Biochemist: The target is a stretch of gammaproteobacterial pyruvate kinase, the enzyme that catalyses the last step of glycolysis. The binder is an antibody Fv.

Target sequence: RRDLAFGLELGVDWVALSFVQRPEDIDEARGLIGDKAFLMAKIEKPSAVSAIEAIAERADAILVARGDLGVEVPAESVPGIQKRIVQVCRQLGKPVVVAT

Starting design: VH: DVQLQESGPGLVKPSQSLSLTCTVTGYSVTGDATFNWIRQFPGNKLEWMGYIFQFGLIIYNPSLKSRISITRDTSKNQFFLQLNSVTTEDTATYYCAIKRGYVEYWGQGTLVTVSA VL: DIVLTQSPTIMSVSPGEKVTLTCSASSSVKRERFYWYQQKPGSSPKVWIYSASNLASGVPARFSGSGSGTSYSLTISSMEAEDAASYFCLQITVLLYTFGGGTKLELK

Backbone model:
């Protein structure tokens, strides 16, 4: 939170939120950001995958953190998780990027 | 001291591809900023073409989406514009720019003329 | 799709006159994502006013910005020769940056 407020003082266009777990994490960040920056949610926790529709609805963009997901879930399940996230983002009209 | 320099051919024939390079000094192309291409037509109208951001996020102007590609080369600290299937209506001065919130650095621009 | 309309295309003013440049949006635009740029011949555009009303570094105090929703303006309290330039508005959404068509401000 304090790091987020400090980043907004530096004049950024995008804020990337790490360790997102629940849709409420996005709502809290939005309350701090307002209209000052766009918000990208990093999906790296299993709980965020479970709530992906609600998270993606609230965020401005989604980042699929494949490396961090691979530590949290079986590696063989990561491709399926990625495909689902991308599909949800496409349905919601939200930009999505895949990173390792 | 941040500097941007556009480079590439000044003349392109219709139906070919327009390719430009932005060479950046004093700021990393992987930095926390957007790396943008903007063009200015004869008559001064400006058009934001698209940008590349952290983690490889790329946003294109929808009117150009079928024809535009923006990429970067982190080892050379450069980013690139490719615009396919050009017409004389793509004649413009092309700028590259770094944007971090309201702080912006622009190149000087390079005129690209599309003519047979 | 948001369209920004700036009128007139050219405005001529005498030194010392108050200048008001307007930018109308086809739908509501967030103040925090609304900019004004100044461009002089032979130079690239420069951020002049950000977040609708904040002056960029080095911008003279005679400039101000105002507005919300669909109507924004840039005001020069007293025209100076160095203020002769083209002025563009910009709005930013996640998917698109949109410029207005610009107003060329000339000194009489």
């Amino acid at each position: 939170r304090r790091d987020l407020a400090f980043g907004l003082e530096l004049g950024v266009d995008w804020v990337a939120l790490s360790f997102v777990q629940r849709p409420e994490d996005i709502d809290e960040a939005r309350g701090l950001i307002g209209d000052k920056a766009f918000l990208m949610a990093k999906i790296e926790k299993p709980s965020a995958v479970s709530a992906i529709e609600a998270i993606a609805e609230r965020a401005d963009a989604i980042l699929v953190a494949r490396g961090d997901l691979g530590v949290e879930v079986p590696a063989e399940s990561v491709p399926g998780i990625q495909k689902r996230i991308v599909q949800v983002c496409r349905q919601l009209g939200k930009p999505v990027v895949v990173a390792t | 001291d941040v500097q941007l320099q556009e480079s590439g051919p000044g003349l392109v024939k219709p139906s070919q591809s327009l390719s430009l390079t932005c060479t950046v000094t004093g700021y990393s192309v992987t930095g926390d900023a957007t790396f943008n291409w903007i063009r200015q037509f004869p008559g001064n109208k400006l058009e934001w073409m698209g940008y590349i951001f952290q983690f490889g996020l790329i946003i294109y102007n929808p009117s150009l989406k079928s024809r535009i590609s923006i990429t970067r080369d982190t080892s050379k600290n450069q980013f690139f514009l490719q615009l396919n299937s050009v017409t004389t209506e793509d004649t413009a001065t092309y700028y590259c720019a770094i944007k971090r919130g309201y702080v912006e650095y622009w190149g000087q621009g390079t005129l690209v003329t599309v003519s047979a | 799709d948001i369209v920004l309309t700036q009128s007139p295309t050219i405005m001529s003013v005498s030194p010392g006159e108050k200048v008001t440049l307007t930018c109308s949006a086809s739908s509501s635009v967030k103040r925090e994502r609304f900019y004004w740029y100044q461009q002089k011949p032979g130079s690239s555009p420069k951020v002049w006013i950000y977040s609708a009303s904040n002056l960029a570094s080095g911008v003279p105090a005679r400039f101000s910005g105002s507005g919300s929703g669909t109507s924004y303006s840039l005001t020069i309290s007293s025209m100076e020769a160095e203020d002769a330039a083209s002025y563009f508005c910009l709005q930013i959404t996640v998917l698109l940056y949109t410029f207005g068509g610009g107003t060329k401000l000339e000194l009489k």

What is the site like?

Structural biologist: It combines strand residues, including Trp14, Phe38, Met40, Leu63 and Val97, with Pro95 in a loop and charged side chains such as Asp13, Asp35 and Lys36. Numbering runs sequentially along each chain, not by an antibody scheme. Every structure and binding effect we discuss is computed, not measured.

Biochemist: What is your verdict on heavy Leu57→Ile: help, hindrance or neither?

Structural biologist: A predicted hindrance. This CDR-H2 leucine lies against the target's Trp14 and Met40. Isoleucine keeps Met40 and reaches Val97 but loses Trp14, while heavy Arg100 picks up target Val12. Branching nearer the backbone probably suits this surface less well.

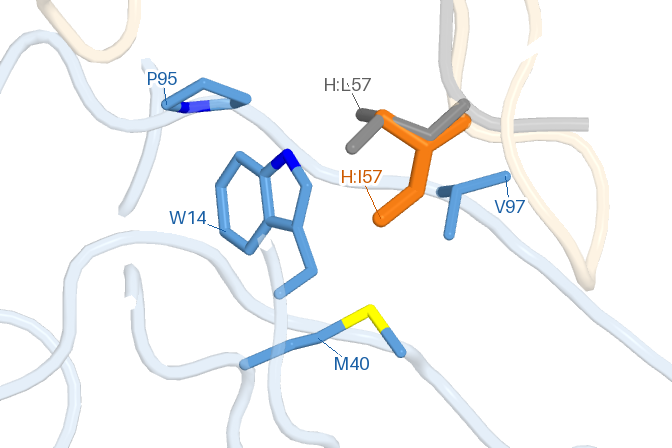
Heavy Leu57→Ile near target Trp14, Met40, Pro95 and Val97, with the old side chain gray, the new one orange and the target's residues blue. Only one of the repeated predictions is pictured each time, with dashes for its possible hydrogen bonds; the text follows the consensus of the predictions, so the two can differ.

Biochemist: Might light Leu95→Asn be expected to bind more poorly?

Structural biologist: No, binding should be similar. In CDR-L3, the leucine rests on target Pro95, whereas asparagine makes no lasting contact. That hydrophobic touch seems dispensable, but with nothing gained, the starting design remains the running best.

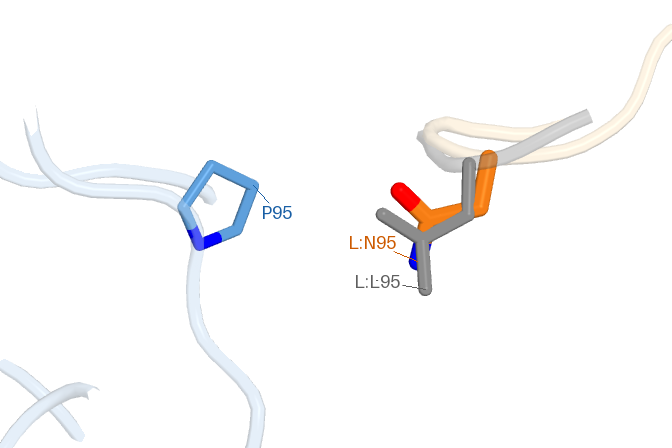
Light Leu95→Asn beside target Pro95.

Biochemist: If I introduce light Arg33→Leu, does binding go down?

Structural biologist: Yes, it is predicted to drop. This CDR-L1 arginine hydrogen-bonds to the target backbone at Asp35 and Ala37 and leans on Phe38. Leucine's side chain cannot donate hydrogen bonds and only grazes the area. Light Val94 also loses target Trp14, Phe38 and Asp60, and light Leu95 takes over the aromatic ones. The arginine may help position the light chain.

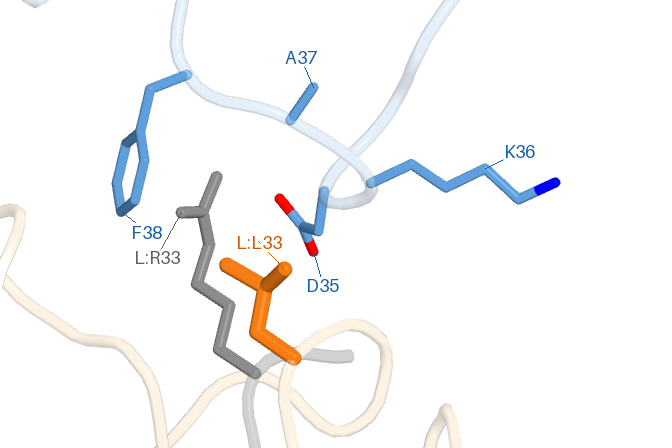
Light Arg33→Leu with target Asp35, Lys36, Ala37 and Phe38.

Biochemist: Does heavy Gly56→Ala leave binding intact?

Structural biologist: Yes, essentially untouched in the prediction. Either residue at this CDR-H2 position only brushes target Val97. There seems to be room for a methyl group but no reward, so glycine stays.

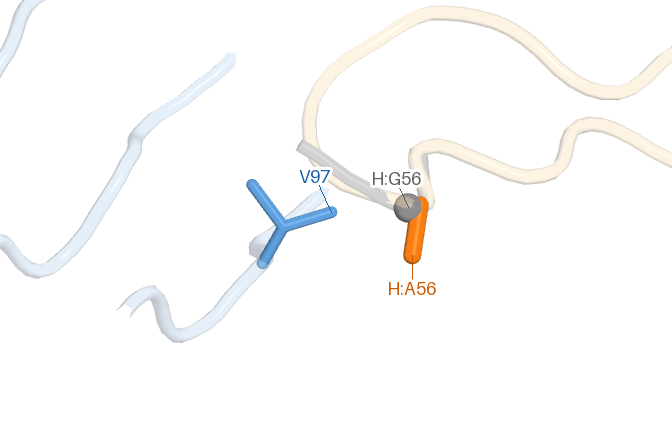
Heavy Gly56→Ala near target Val97.

Biochemist: How do you judge heavy Val103→Ala together with light Glu32→Gly?

Structural biologist: Neither help nor hindrance, as modelled. Heavy 103, in CDR-H3, has no steady hold on the target either way. Light Glu32, in CDR-L1, lies against target Asp35 and Lys36, putting its negative charge near that of Asp35. Glycine trades this for a hydrogen bond from its backbone to Asp35. Relieved repulsion might offset lost packing, but the edits aren't separated, and neither is kept.

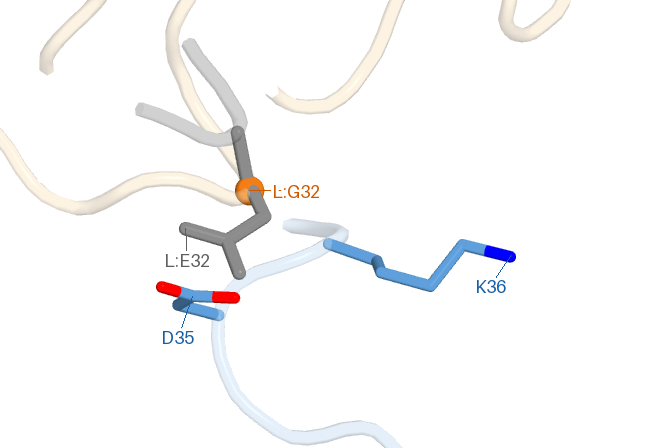
Light Glu32→Gly with target Asp35 and Lys36.

Biochemist: Would you expect poorer binding from heavy Phe53→Tyr?

Structural biologist: No, it should bind better. The CDR-H2 phenylalanine sits against target Trp14, and tyrosine keeps that contact while also reaching Met40. No hydrogen bond appears for the hydroxyl, so the gain may come from a slightly longer side chain fitting the patch more closely. This design becomes the running best.

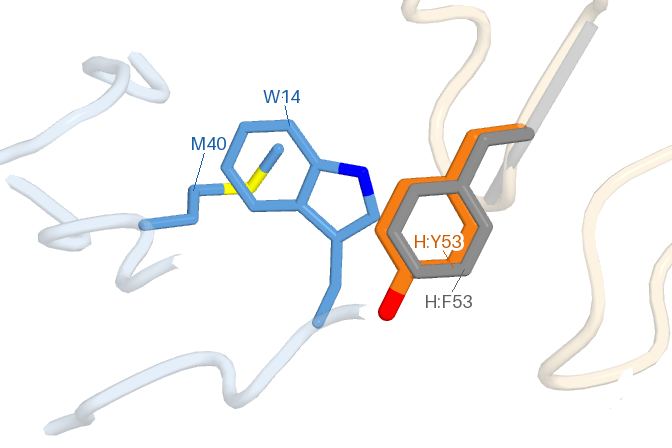
Heavy Phe53→Tyr with target Trp14 and Met40.

Biochemist: If I now add heavy Ile59→Arg and light Leu95→Ile, does binding fall?

Structural biologist: Yes, the predicted fall is large. Heavy 59, in CDR-H2, contacts target Pro95 before and after, while light 95 loses its faint touch on that proline. Light Arg33 also loses its hydrogen bond to the target's Ala37 backbone. A charge beside the nonpolar proline ring may be costly, but this design can't divide the blame.

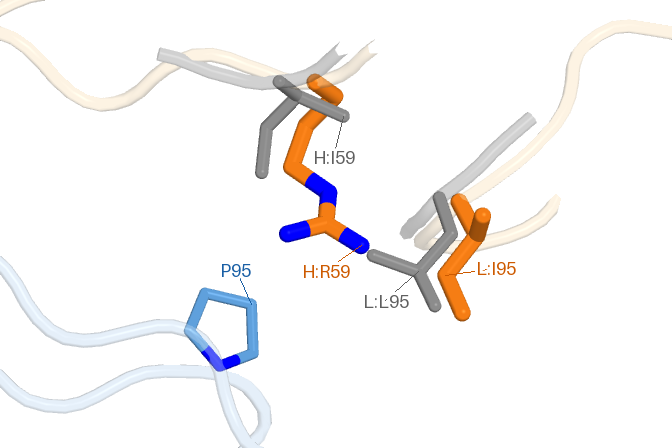
Heavy Ile59→Arg and light Leu95→Ile around target Pro95.

Biochemist: Does binding survive heavy Leu57→Glu with light Tyr35→Phe?

Structural biologist: No, it is predicted to be severely impaired, and the Fv cannot be placed reliably on the target. In the running best, heavy Leu57 covers target Trp14, Met40 and Val97, while light Tyr35, in CDR-L1, just skims target Asp13. A carboxylate on that greasy patch is the likelier culprit, though that is an inference from a paired change.

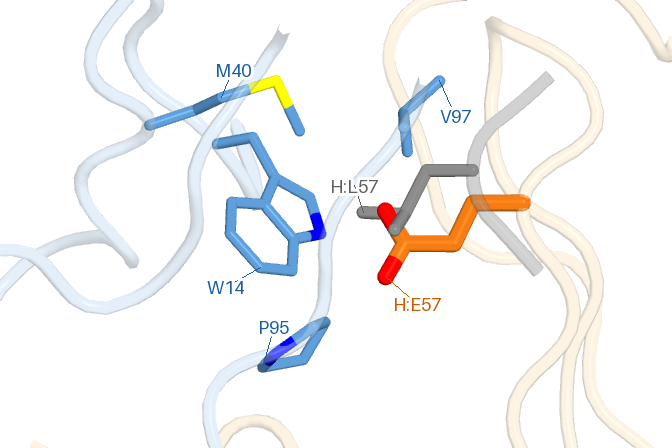
Heavy Leu57→Glu with target Trp14, Met40, Pro95 and Val97.

Biochemist: And light Tyr35→Asn alone: help, hindrance or neither?

Structural biologist: Neither, by the prediction, so it isn't kept. The marginal contact with target Asp13 disappears, and heavy Leu57 slips off target Val97. Since the whole ring can go at little cost, suspicion in the previous design falls more firmly on heavy Glu57.

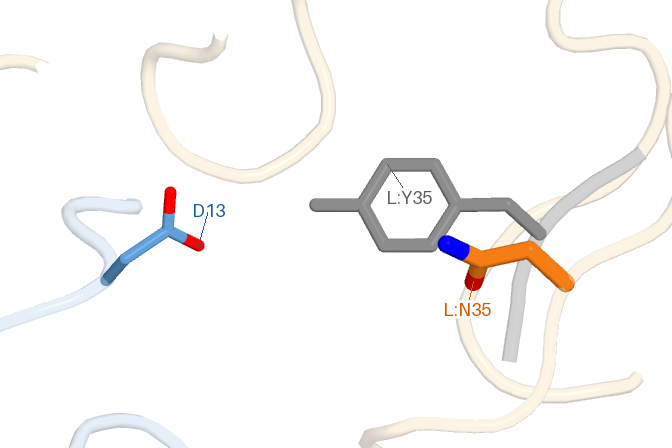
Light Tyr35→Asn near target Asp13.

Biochemist: Might heavy Tyr51→Ile bind more poorly?

Structural biologist: Yes, much poorer binding is expected, with no trustworthy bound arrangement. This CDR-H2 tyrosine hydrogen-bonds to target Trp14. Isoleucine removes both the hydroxyl and the ring that positions it, so either the bond or the aromatic support could be what matters.

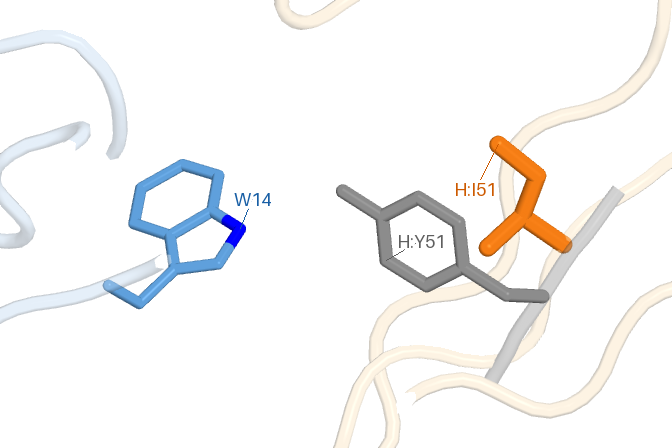
Heavy Tyr51→Ile beside target Trp14.

Biochemist: Suppose I introduce heavy Gly101→Arg. Does binding go down?

Structural biologist: No, predicted binding holds steady. The backbone of this CDR-H3 residue hydrogen-bonds to target Asp13 in both designs. Arginine adds hydrogen bonds to the target backbone at Gly11 and Lys36 and lies along Gly11, Val12 and Lys36, while heavy Tyr102 also meets Gly11. However, heavy Leu57 loses target Val97, and heavy Lys99 its packing against Asp13. Gains and losses may cancel, and glycine stays.

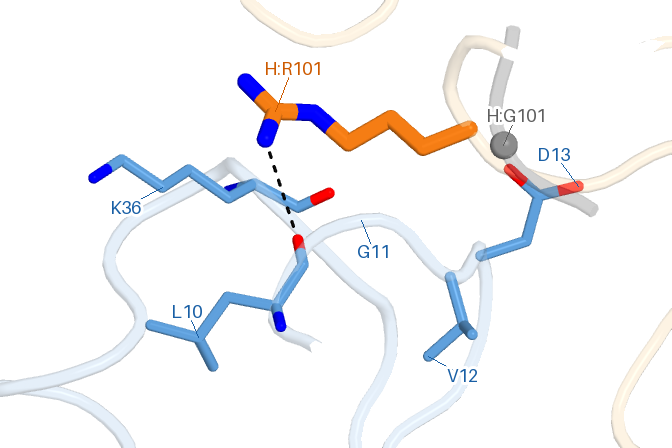
Heavy Gly101→Arg with target Leu10, Gly11, Val12, Asp13 and Lys36.

Biochemist: Do heavy Thr34→Phe and light Ile92→Val leave binding intact?

Structural biologist: No, they are predicted to impair it greatly, and no convincing complex emerges. Heavy Thr34, in CDR-H1, sits at the fringe of target Asp13 and Trp14, where a phenyl ring might not fit. Light Ile92, in CDR-L3, rests against target Phe38, which valine might not reach. Either or both could be responsible.

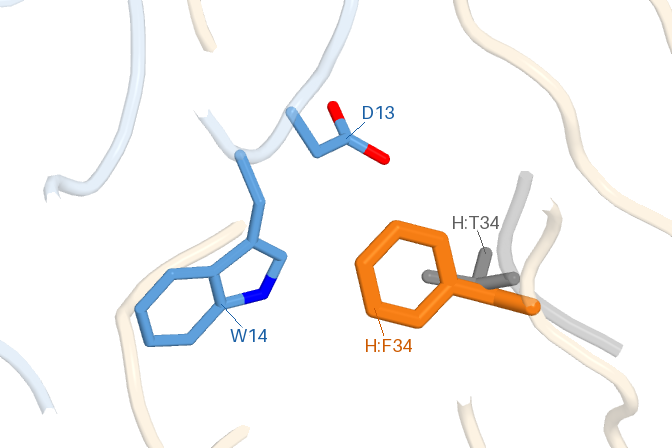
Heavy Thr34→Phe near target Asp13 and Trp14.

Biochemist: What is the verdict on heavy Tyr53→Trp?

Structural biologist: Neither better nor worse in the model. Tryptophan keeps target Trp14 and Met40 and extends to Ala16. The position evidently accepts a larger aromatic group without profiting from it, so tyrosine stays.

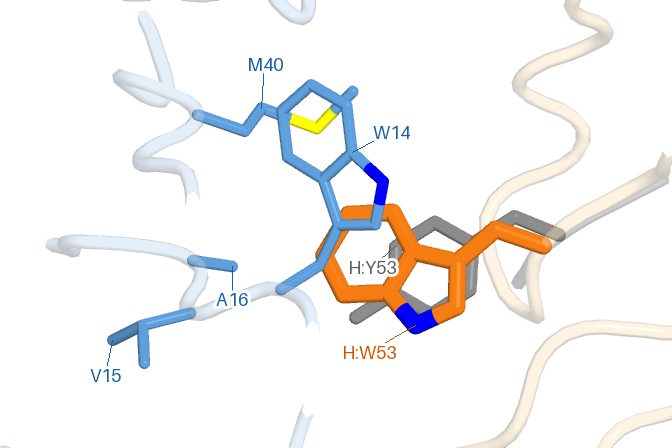
Heavy Tyr53→Trp with target Trp14, Val15, Ala16 and Met40.

Biochemist: Should heavy Leu57→Gly be expected to weaken binding?

Structural biologist: Yes, far weaker binding is expected. Leucine's spread across target Trp14, Met40 and Val97 shrinks to a glancing touch on Val97, and light Arg33 loses its bond to the target's Ala37 backbone. With the isoleucine and glutamate designs, this suggests the patch needs hydrophobic bulk of a particular shape.

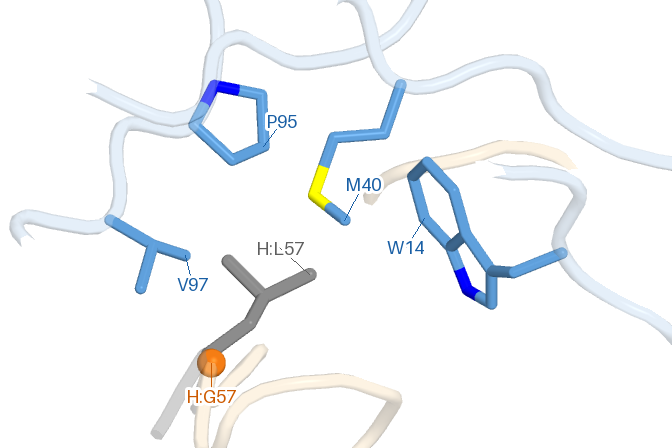
Heavy Leu57→Gly with target Trp14, Met40, Pro95 and Val97.

Biochemist: If I introduce heavy Ile59→Arg by itself, does binding drop?

Structural biologist: Yes, the prediction drops, though less than when light Leu95→Ile accompanies it. Arginine still lies against target Pro95, so the contacts don't explain the loss. Perhaps a compact nonpolar side chain suits the ring better than a flexible, charged one. The light-chain edit apparently adds to the damage in the pair.

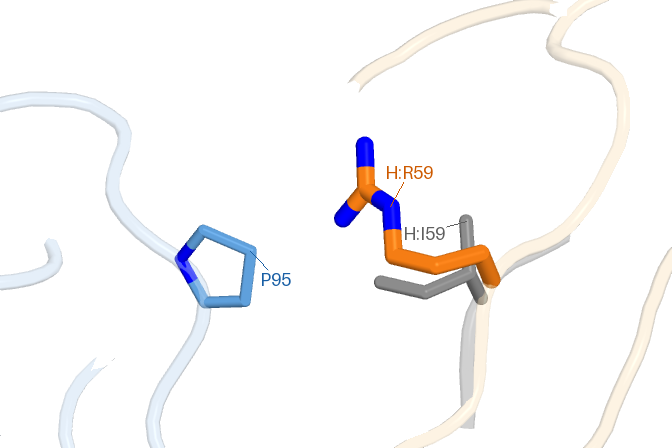
Heavy Ile59→Arg beside target Pro95.

Biochemist: Is binding preserved with light Glu32→Arg?

Structural biologist: No, modelled binding is impaired. Reversing the charge removes the like-charge pairing with target Asp35, but no salt bridge forms. Arginine leaves Asp35, stays against the positive Lys36 and hydrogen-bonds to the target's Leu8 backbone. Heavy Lys99 also loses its packing on target Asp13, and heavy Gly101 its hydrogen bond there. The longer side chain may be nudging CDR-H3 out of place.

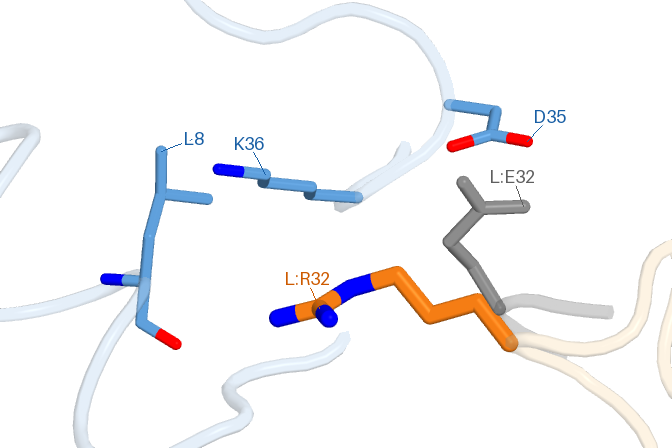
Light Glu32→Arg with target Leu8, Asp35 and Lys36.

Biochemist: Are heavy Gly56→Ile and heavy Lys99→Tyr together a help or a hindrance?

Structural biologist: A large predicted hindrance, leaving no dependable binding position. Lys99, in CDR-H3, forms a salt bridge with target Asp13 that tyrosine cannot replace. A branched isoleucine could also strain CDR-H2 where glycine skirts target Val97. Both explanations are plausible, and neither is isolated.

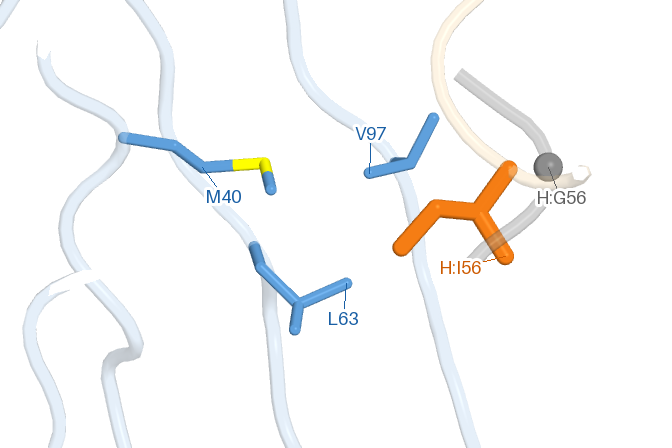
Heavy Gly56→Ile with target Met40, Leu63 and Val97.

Biochemist: Might heavy Gly56→Asn with light Glu32→Asp bind more poorly?

Structural biologist: No, it should bind better, and it becomes the running best. Heavy Asn56 still only grazes target Val97. Light Asp32 keeps against target Asp35 and Lys36, but without the close approach of like charges. Heavy Lys99 loses its packing on target Asp13 yet keeps the salt bridge. The shorter acid may ease repulsion, and asparagine may suit a loop shape that glycine adopts, but neither edit can be credited alone.

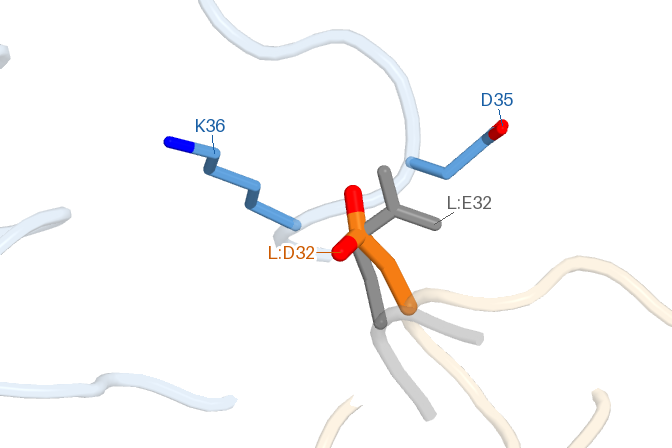
Light Glu32→Asp with target Asp35 and Lys36.

Biochemist: Which design is best overall?

Structural biologist: That one, carrying heavy Phe53→Tyr, heavy Gly56→Asn and light Glu32→Asp. It is predicted to bind far better than the start, with moderate confidence in the interface. Here heavy Tyr53 contacts only target Trp14, so its reach to Met40 may not be the whole reason tyrosine helps.

Final design: VH: DVQLQESGPGLVKPSQSLSLTCTVTGYSVTGDATFNWIRQFPGNKLEWMGYIYQFNLIIYNPSLKSRISITRDTSKNQFFLQLNSVTTEDTATYYCAIKRGYVEYWGQGTLVTVSA VL: DIVLTQSPTIMSVSPGEKVTLTCSASSSVKRDRFYWYQQKPGSSPKVWIYSASNLASGVPARFSGSGSGTSYSLTISSMEAEDAASYFCLQITVLLYTFGGGTKLELK

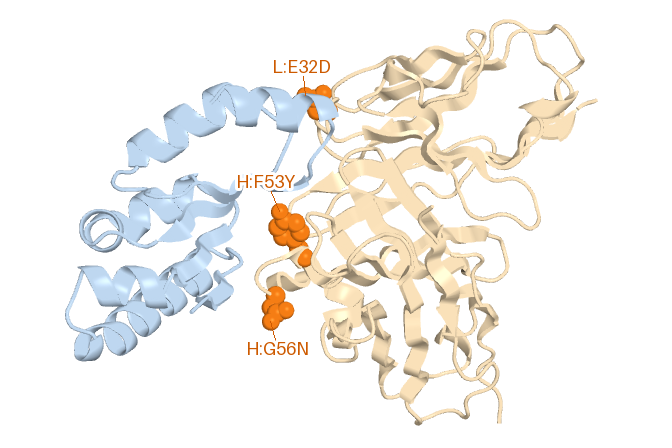
The whole final complex, with the target pale blue, the binder pale orange and the side chains that differ from the start as orange spheres.

Biochemist: So what does this target want from a binder?

Structural biologist: Above all, the predictions favor a well-fitted CDR-H2 over the target's Trp14, Met40 and Val97. That means heavy Tyr51 hydrogen-bonding to Trp14, tyrosine or tryptophan at heavy 53, and leucine at heavy 57, with nonpolar heavy Ile59 against target Pro95. On the light chain, they favor Arg33 bonding to the target backbone near Asp35. The best design also has light Asp32 beside target Asp35 and Lys36, heavy Asn56 in the loop and heavy Lys99 paired with target Asp13, though none is tested singly. Heavy Phe55 and light Ile92 and Val94 supply further nonpolar contacts whose individual worth is unknown.

The predictions argue against shrinking, reshaping or probably charging heavy 57, against aliphatic replacements for heavy Tyr51 or light Arg33, and against arginine at heavy 59 or light 32. Heavy 101 and light 35 and 95 each tolerate a substitution, but extra contacts alone don't guarantee better predicted binding.